# A nanobody against a Pseudomonas Ada-domain protein

Covering a protein surface strips water from greasy and polar groups alike, and the polar groups then need new partners. The Ada metal-binding domain-containing protein from Pseudomonas posed this problem at a site where loops rich in nonpolar residues met helices bearing acidic side chains.

Target sequence: MNIQTALLPPHAEMVRAMLERDTAYEGVFFTAVKTTGIFCRPSCTARKPKPENVEFFAHADDCLSAGYRACLRCKPLDAAAIAPDWVQR

Starting nanobody: QVQLVESGGGLVQAGGSLRLSCAASGITLNNALMGWYRQAPGKERELVAGIIKGSSIAYYADSVKGRFTISRDNAKNTVYLQMNSLKPEDTAVYYCAAGVSPYSSSDYWGQGTQVTVSS

In silico complex, binder last:
């Protein structure tokens, strides 16, 4: 069963969404940074990686299986932790 | 029990149109990341279109952009794919898929509907 990439947007759209921190793509993909070994939400407020240093995954467990660890800033394993307070409240 | 049932496939001449439907039970589609995929004989399954949960934001493969439109009818718990200006290379089995968890690869799939575009 090779369906992890099945729901991923086109690569260019994921690059745009990452660079713009587009919250509409929350839960759609994760950004794994090859140089640090950390994966993030598209909306992560940390410094944006260069696109050539990134790979994209549809699910967090795919990131973990590939050897990446969760970003402590955006906490991609916790869907509620990163949501803007004004949106949640 | 989650079920996704595709319908609307068939034989159509190039330049024609078809509308595919994916009716869901056991999940609320507005809470899922929904997509259409296709697989032609001897080729890998590929993304056609996706629609982001809770919104009307959609994304498309380059090969169908401008010709295909994905939409969701929450009252009918159904996702549609309007396919216009069909080409013989659009011939494939079309699958509906639902992603309900960003954490695991436990996605749901329909059984597929055949679309055949004759020249």
């Amino acid at each position: 069963m090779n369906i992890q990439t099945a729901l991923l947007p086109p690569h260019a759209e994921m690059v745009r969404a990452m660079l713009e921190r587009d919250t509409a793509y929350e839960g759609v993909f994760f950004t794994a940074v090859k140089t640090t070994g950390i994966f993030c939400r598209p909306s992560c407020t940390a410094r944006k990686p260069k696109p050539e240093n990134v790979e994209f995954f549809a699910h967090a467990d795919d990131c973990l299986s590939a050897g990446y660890r969760a970003c402590l800033r955006c906490k991609p394993l916790d869907a509620a932790a990163i949501a803007p307070d004004w949106v949640q409240r | 029990q989650v079920q996704l049932v595709e319908s609307g496939g068939g034989l159509v001449q190039a330049g024609g149109s078809l509308r595919l439907s994916c009716a869901a039970s056991g999940i609320t589609l507005n809470n899922a990341l929904m997509g259409w995929y296709r697989q032609a004989p001897g080729k890998e399954r590929e993304l056609v279109a996706g629609i982001i949960k809770g919104s009307s934001i959609a994304y498309y493969a380059d090969s169908v952009k401008g010709r295909f439109t994905i939409s969701r009818d929450n009252a009918k718990n159904t996702v549609y794919l309007q396919m216009n200006s069909l080409k013989p290379e659009d011939t494939a089995v079309y699958y509906c898929a639902a992603g309900v968890s960003p954490y695991s690869s436990s996605d749901y799939w329909g059984q597929g509907t055949q679309v055949t575009v004759s020249s």

All structures and outcomes here were computed, so each ranking reflects a predicted interface and not a measured affinity. Residues are numbered sequentially along each chain, without an antibody numbering scheme.

At the start, the binder's framework lay against the target's N-terminal segment, CDR1 and CDR2 touched the loop around target V28, and CDR3 ran past target H59 to D62. Every swap was made in the binder and judged against the current lead, initially the starting design.

## The CDR3 loop

Trial 1 introduced S105K in CDR3 and ranked better. The serine had hydrogen-bonded to target D62, whereas the lysine bonded to target Q4 and lay against Q4 and H59. Its longer reach may have outweighed the loss of both the serine's bond and one from binder Y37 to the target L7 backbone. The swap was carried forward.

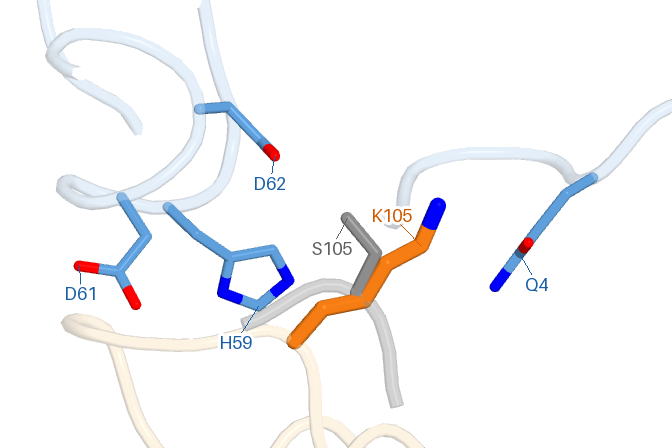
S105K near target Q4, H59, D61 and D62, with the old side chain gray, the new one orange and target residues blue. Each close-up shows one of several predicted models, with close polar atoms joined by dashes; the description keeps to bonds found in a majority of the models.

Trial 2, V100R, ranked far worse. This CDR3 valine had made no consistent contact with the target, and the variant could not be placed reliably, so the contacts offered no explanation.

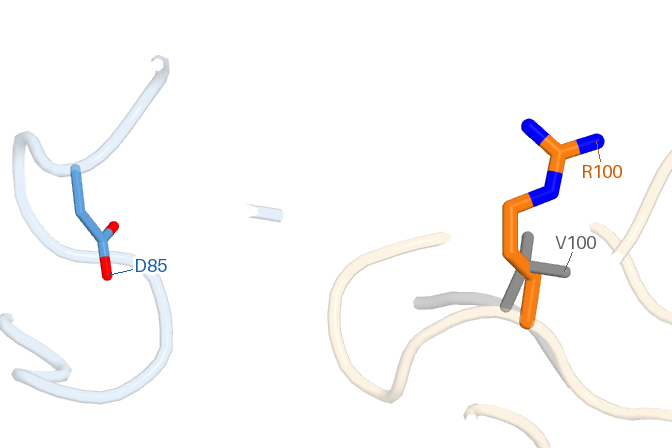
V100R with target D85.

With D107L, trial 3 ranked worse. The aspartate had rested on target L7 and hydrogen-bonded to target H59. Leucine could not supply that bond, which perhaps contributed to the lack of a dependable binding pose.

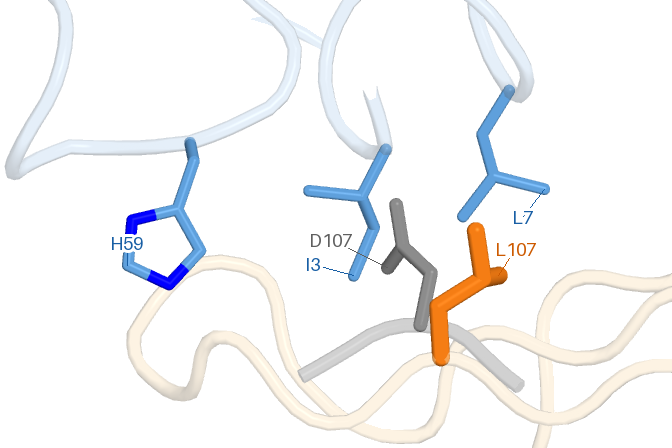
D107L with target I3, L7 and H59.

Trial 4 paired A98W with D107A and ranked far worse, leaving the pose uncertain. Binder A98 had only grazed target L7. A bulky indole may have crowded that spot, but the aspartate's bond to target H59 was removed too, so the effects could not be separated.

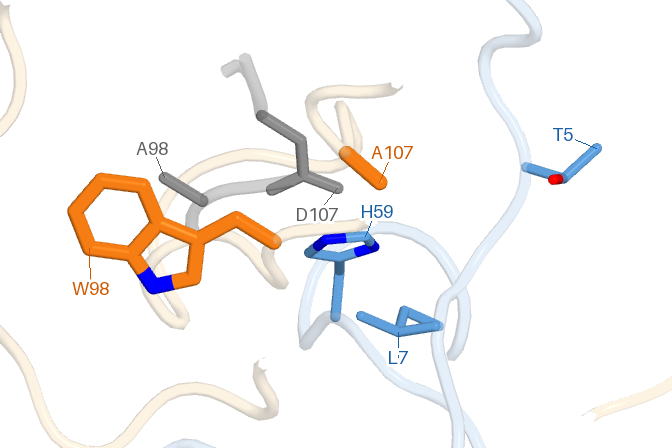
A98W and D107A with target T5, L7 and H59.

Trial 5 combined G99R with D107L and ranked better. Where glycine had merely brushed target L7, arginine hydrogen-bonded to the backbone of target A6, G27, V28 and A58 and pressed against A6, L7 and A58. Its guanidinium, a spread of hydrogen-bond donors, suited backbone carbonyls from separate loops. Binder L107 gave up the aspartate's bond and settled on target A6 and L7.

The pose shifted, and binder Y37 and Y59 gained bonds to the target L7 backbone, while binder L47 left target P9 and P10. Since D107L alone had ranked worse, arginine probably made the difference, although it was never tried alone. Both swaps entered the current lead.

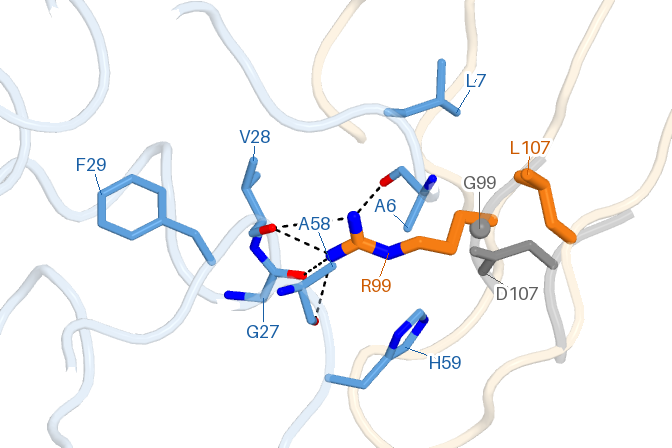
G99R and D107L with target A6, L7, G27, V28, A58 and H59.

## Around the target's L7 and G27 loops

Trial 6, Y59R in CDR2 with P102V in CDR3, ranked far worse. The tyrosine had bonded to the target L7 backbone and covered L8, P9 and P10. The proline had sat on target G27 and F30, its backbone bonded to that of A60. No credible pose remained, and either swap could have been responsible.

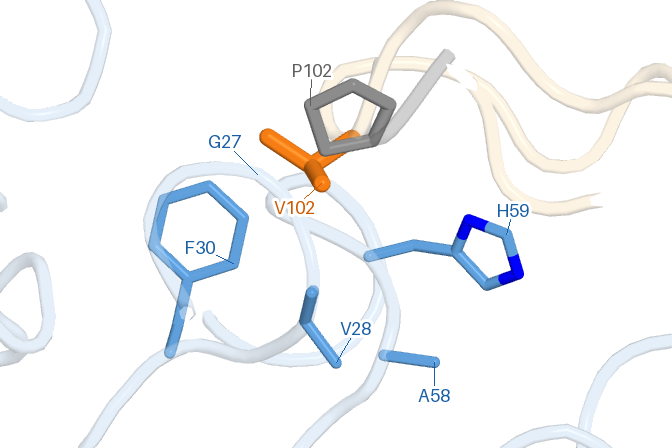
P102V with target G27, V28, F30, A58 and H59.

Trial 7 joined L33M in CDR1 to Y59V and ranked far worse, again without a trustworthy pose. The leucine had touched target L7. Methionine kept its nonpolar character, while valine lacked the tyrosine's ring and hydroxyl, though the pairing left the cause open.

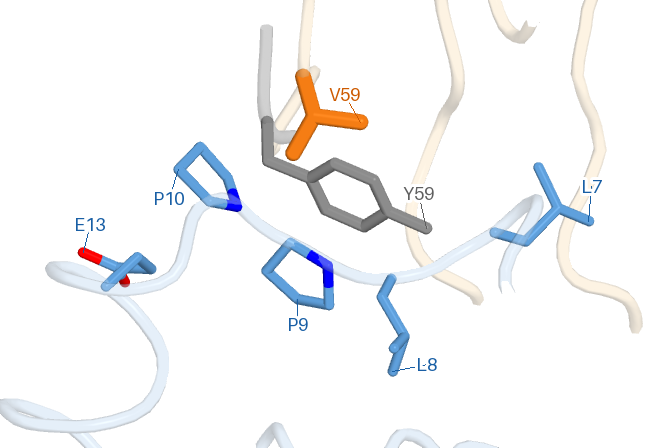
Y59V with target L7, L8, P9, P10 and E13.

R99L, in trial 8, ranked far worse, and the complex could not be modelled with confidence. Leucine offered nonpolar bulk but no side-chain donors, suggesting that the arginine's bonds to the backbone of target A6, G27, V28 and A58 were central to its role.

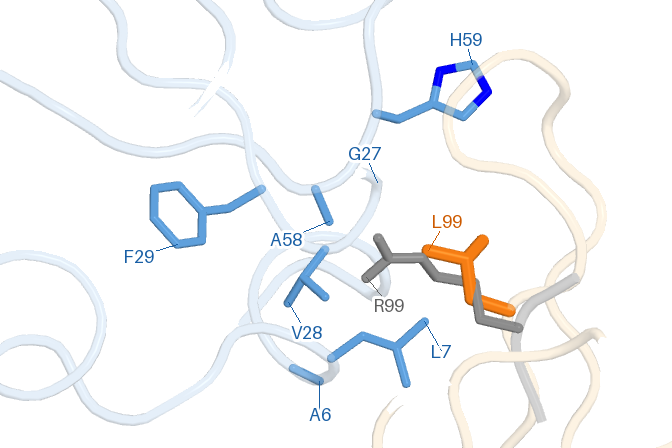
R99L with target A6, L7, G27, V28, A58 and H59.

Trial 9 made Y59S alone and ranked far worse, with no reliable placement. Serine retained a hydroxyl but was presumably too short to reach the target L7 backbone or cover P9 and P10. Losing this tyrosine might therefore have been enough to explain trials 6 and 7.

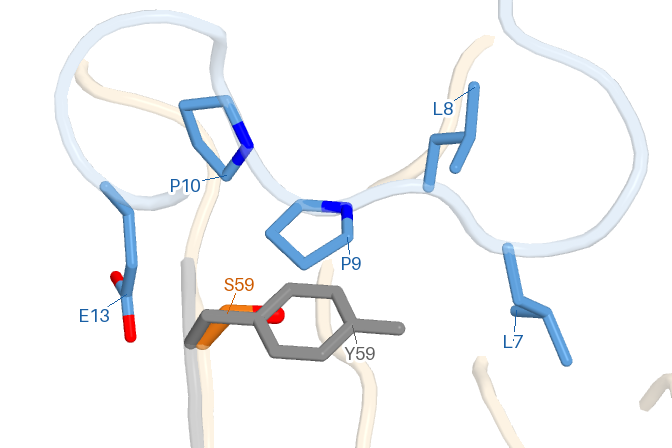
Y59S laid onto the earlier design's pose, with target L7, L8, P9, P10 and E13.

Trial 10, P102A, ranked about the same and was not adopted. Alanine preserved the proline's contact with target G27 and F30 and its backbone bond to A60, although neighboring binder Y103 rearranged its contacts. The proline ring appeared dispensable.

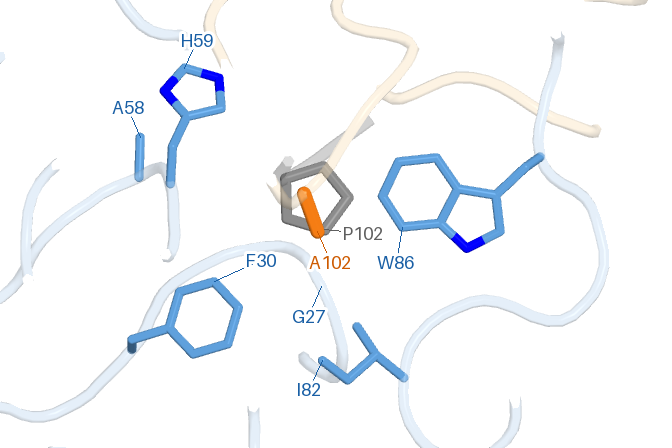
P102A with target G27, F30, A58, H59, I82 and W86.

With L33W, trial 11 ranked worse. The leucine had leaned on target L7, but tryptophan met G27 and V28 instead, and binder R99 traded contact with target A58 for H59. The large ring may have fitted poorly beside the arginine.

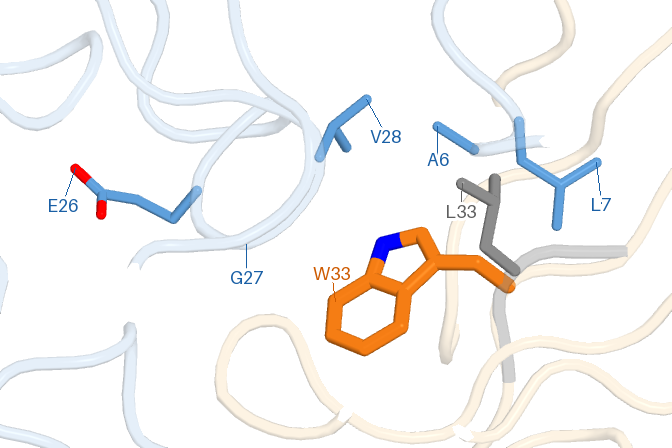
L33W with target A6, L7, E26, G27 and V28.

## The H59 and L77 region and the flanking CDRs

Trial 12 introduced Y103I in CDR3 and ranked better. Tyrosine had contacted target F30, A60, L77 and A79 and bonded to the P76 backbone. Isoleucine kept L77 and A79, added I82 and formed a backbone-to-backbone bond with target D61, so a compact branched chain seemed to suit this aliphatic patch. Nearby, binder P102 reached target I82, binder K105 reached target D62, and the backbone bond to target H59 passed from binder S104 to S106. The swap was kept.

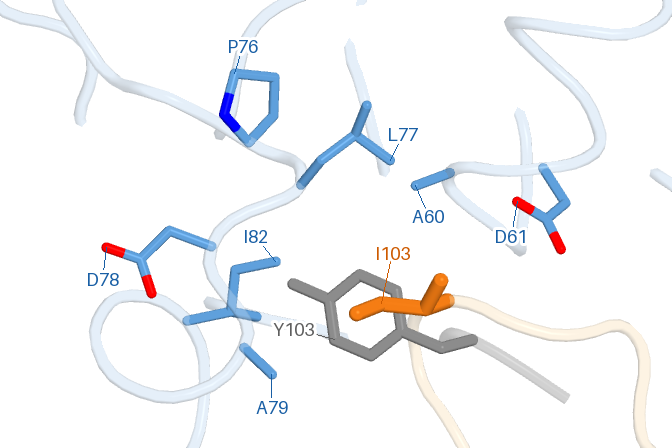
Y103I with target A60, D61, P76, L77, A79 and I82.

Trial 13, S106K, ranked worse. The serine's backbone had bonded to target H59, which the lysine scarcely touched. Binder A97 also lost target L7, and binder I103 lost target A79, hinting that the long, charged chain had unsettled CDR3.

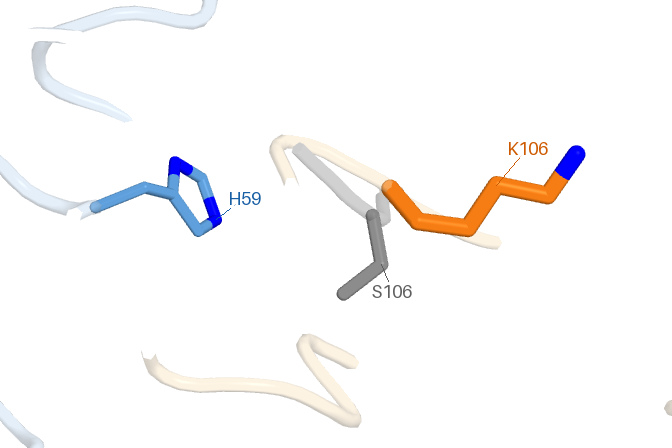
S106K with target H59.

Y59H ranked worse in trial 14. The binder's new histidine still covered target L8, P9 and P10 but lost the tyrosine's bond and packing to L7. Binder L33, L47 and A97 also came away from that leucine. A smaller ring apparently did only part of the tyrosine's job.

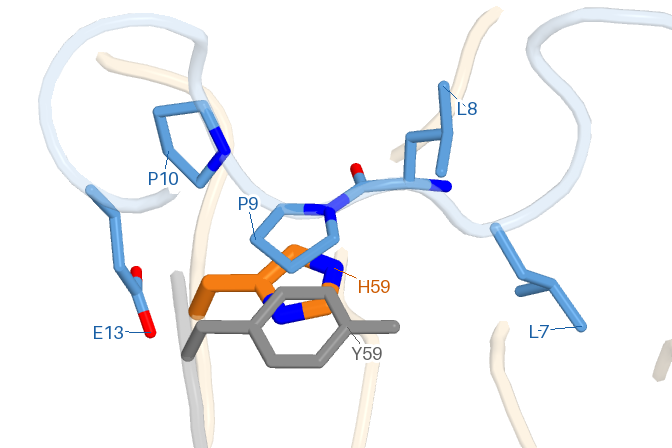
Binder Y59H with target L7, L8, P9, P10 and E13.

Trial 15, S106T, ranked about the same, leaving the current lead unchanged. Threonine made only glancing contact with target I3 and H59 and lacked the serine's backbone bond to H59. That bond thus seemed nonessential, and the earlier penalty for lysine more likely reflected size or charge.

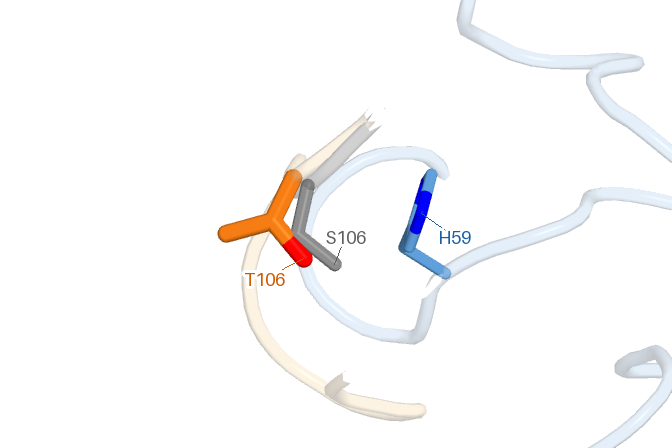
S106T with target H59.

Trial 16 made L33N and ranked worse. By then the leucine touched target L7, V28 and W86, and asparagine exchanged these contacts for a bond to the G27 backbone. Binder L47 and A97 also lost target L7. The added hydrogen bonding apparently did not repay the lost nonpolar cover.

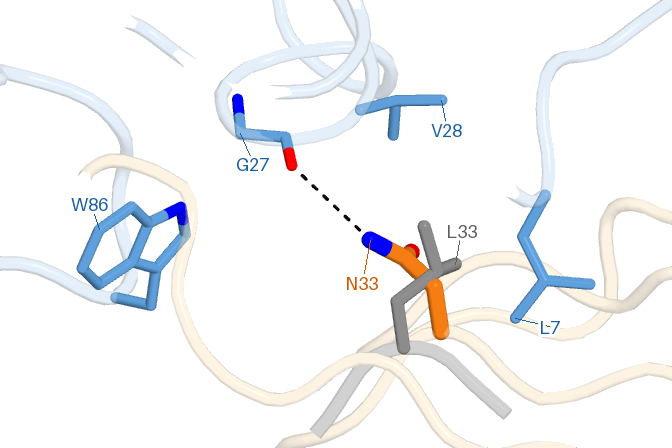
L33N with target L7, G27, V28 and W86.

In trial 17, I103N ranked worse. Asparagine kept the backbone bond to target D61 and added one to A60, but gave up isoleucine's contacts with L77, A79 and I82. An amide of similar size was probably too polar for this patch.

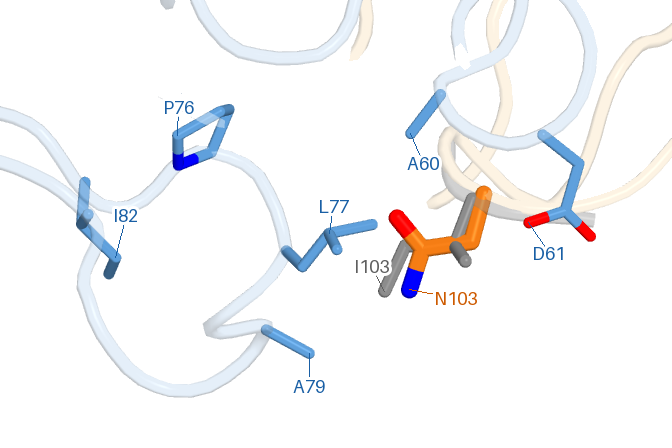
I103N with target A60, D61, P76, L77, A79 and I82.

## The interface as a whole

The best design emerged from trial 12 and carried G99R, Y103I, S105K and D107L. It ranked far better than the start, with moderate confidence in its predicted interface.

Final sequence: QVQLVESGGGLVQAGGSLRLSCAASGITLNNALMGWYRQAPGKERELVAGIIKGSSIAYYADSVKGRFTISRDNAKNTVYLQMNSLKPEDTAVYYCAARVSPISKSLYWGQGTQVTVSS

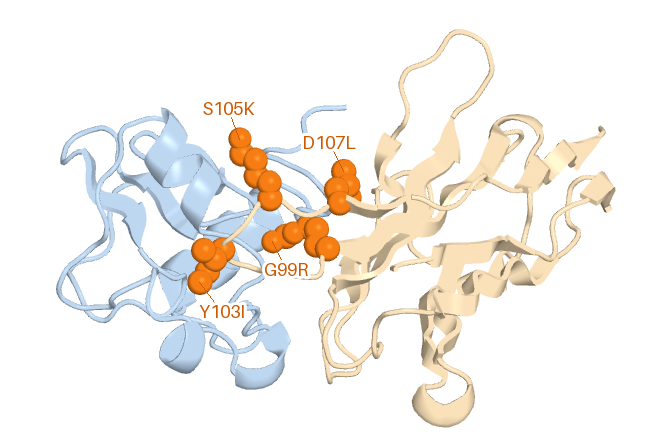
The final complex, with the target pale blue, the binder pale orange and side chains that differ from the start as orange spheres.

The predictions favored a binder that surrounded target L7 while satisfying the nearby backbone. Arginine at binder position 99 linked separate target loops, tyrosine at 59 bonded to L7 and covered the following prolines, and leucine at 33 supplied nonpolar contact of moderate size. Isoleucine at 103 suited target L77, A79 and I82. Lysine was preferred at 105, where it finally formed a modelled salt bridge with target D62, while leucine at 107 was favored only alongside R99. Small residues sufficed at 102 and 106.

The rankings argued against replacing binder R99 or Y59, placing asparagine at 33 or 103, or introducing tryptophan at 33, arginine at 100 or lysine at 106. Overall, they favored hydrogen-bond donors long enough to reach the target's backbone, together with compact hydrocarbon side chains against its nonpolar patches.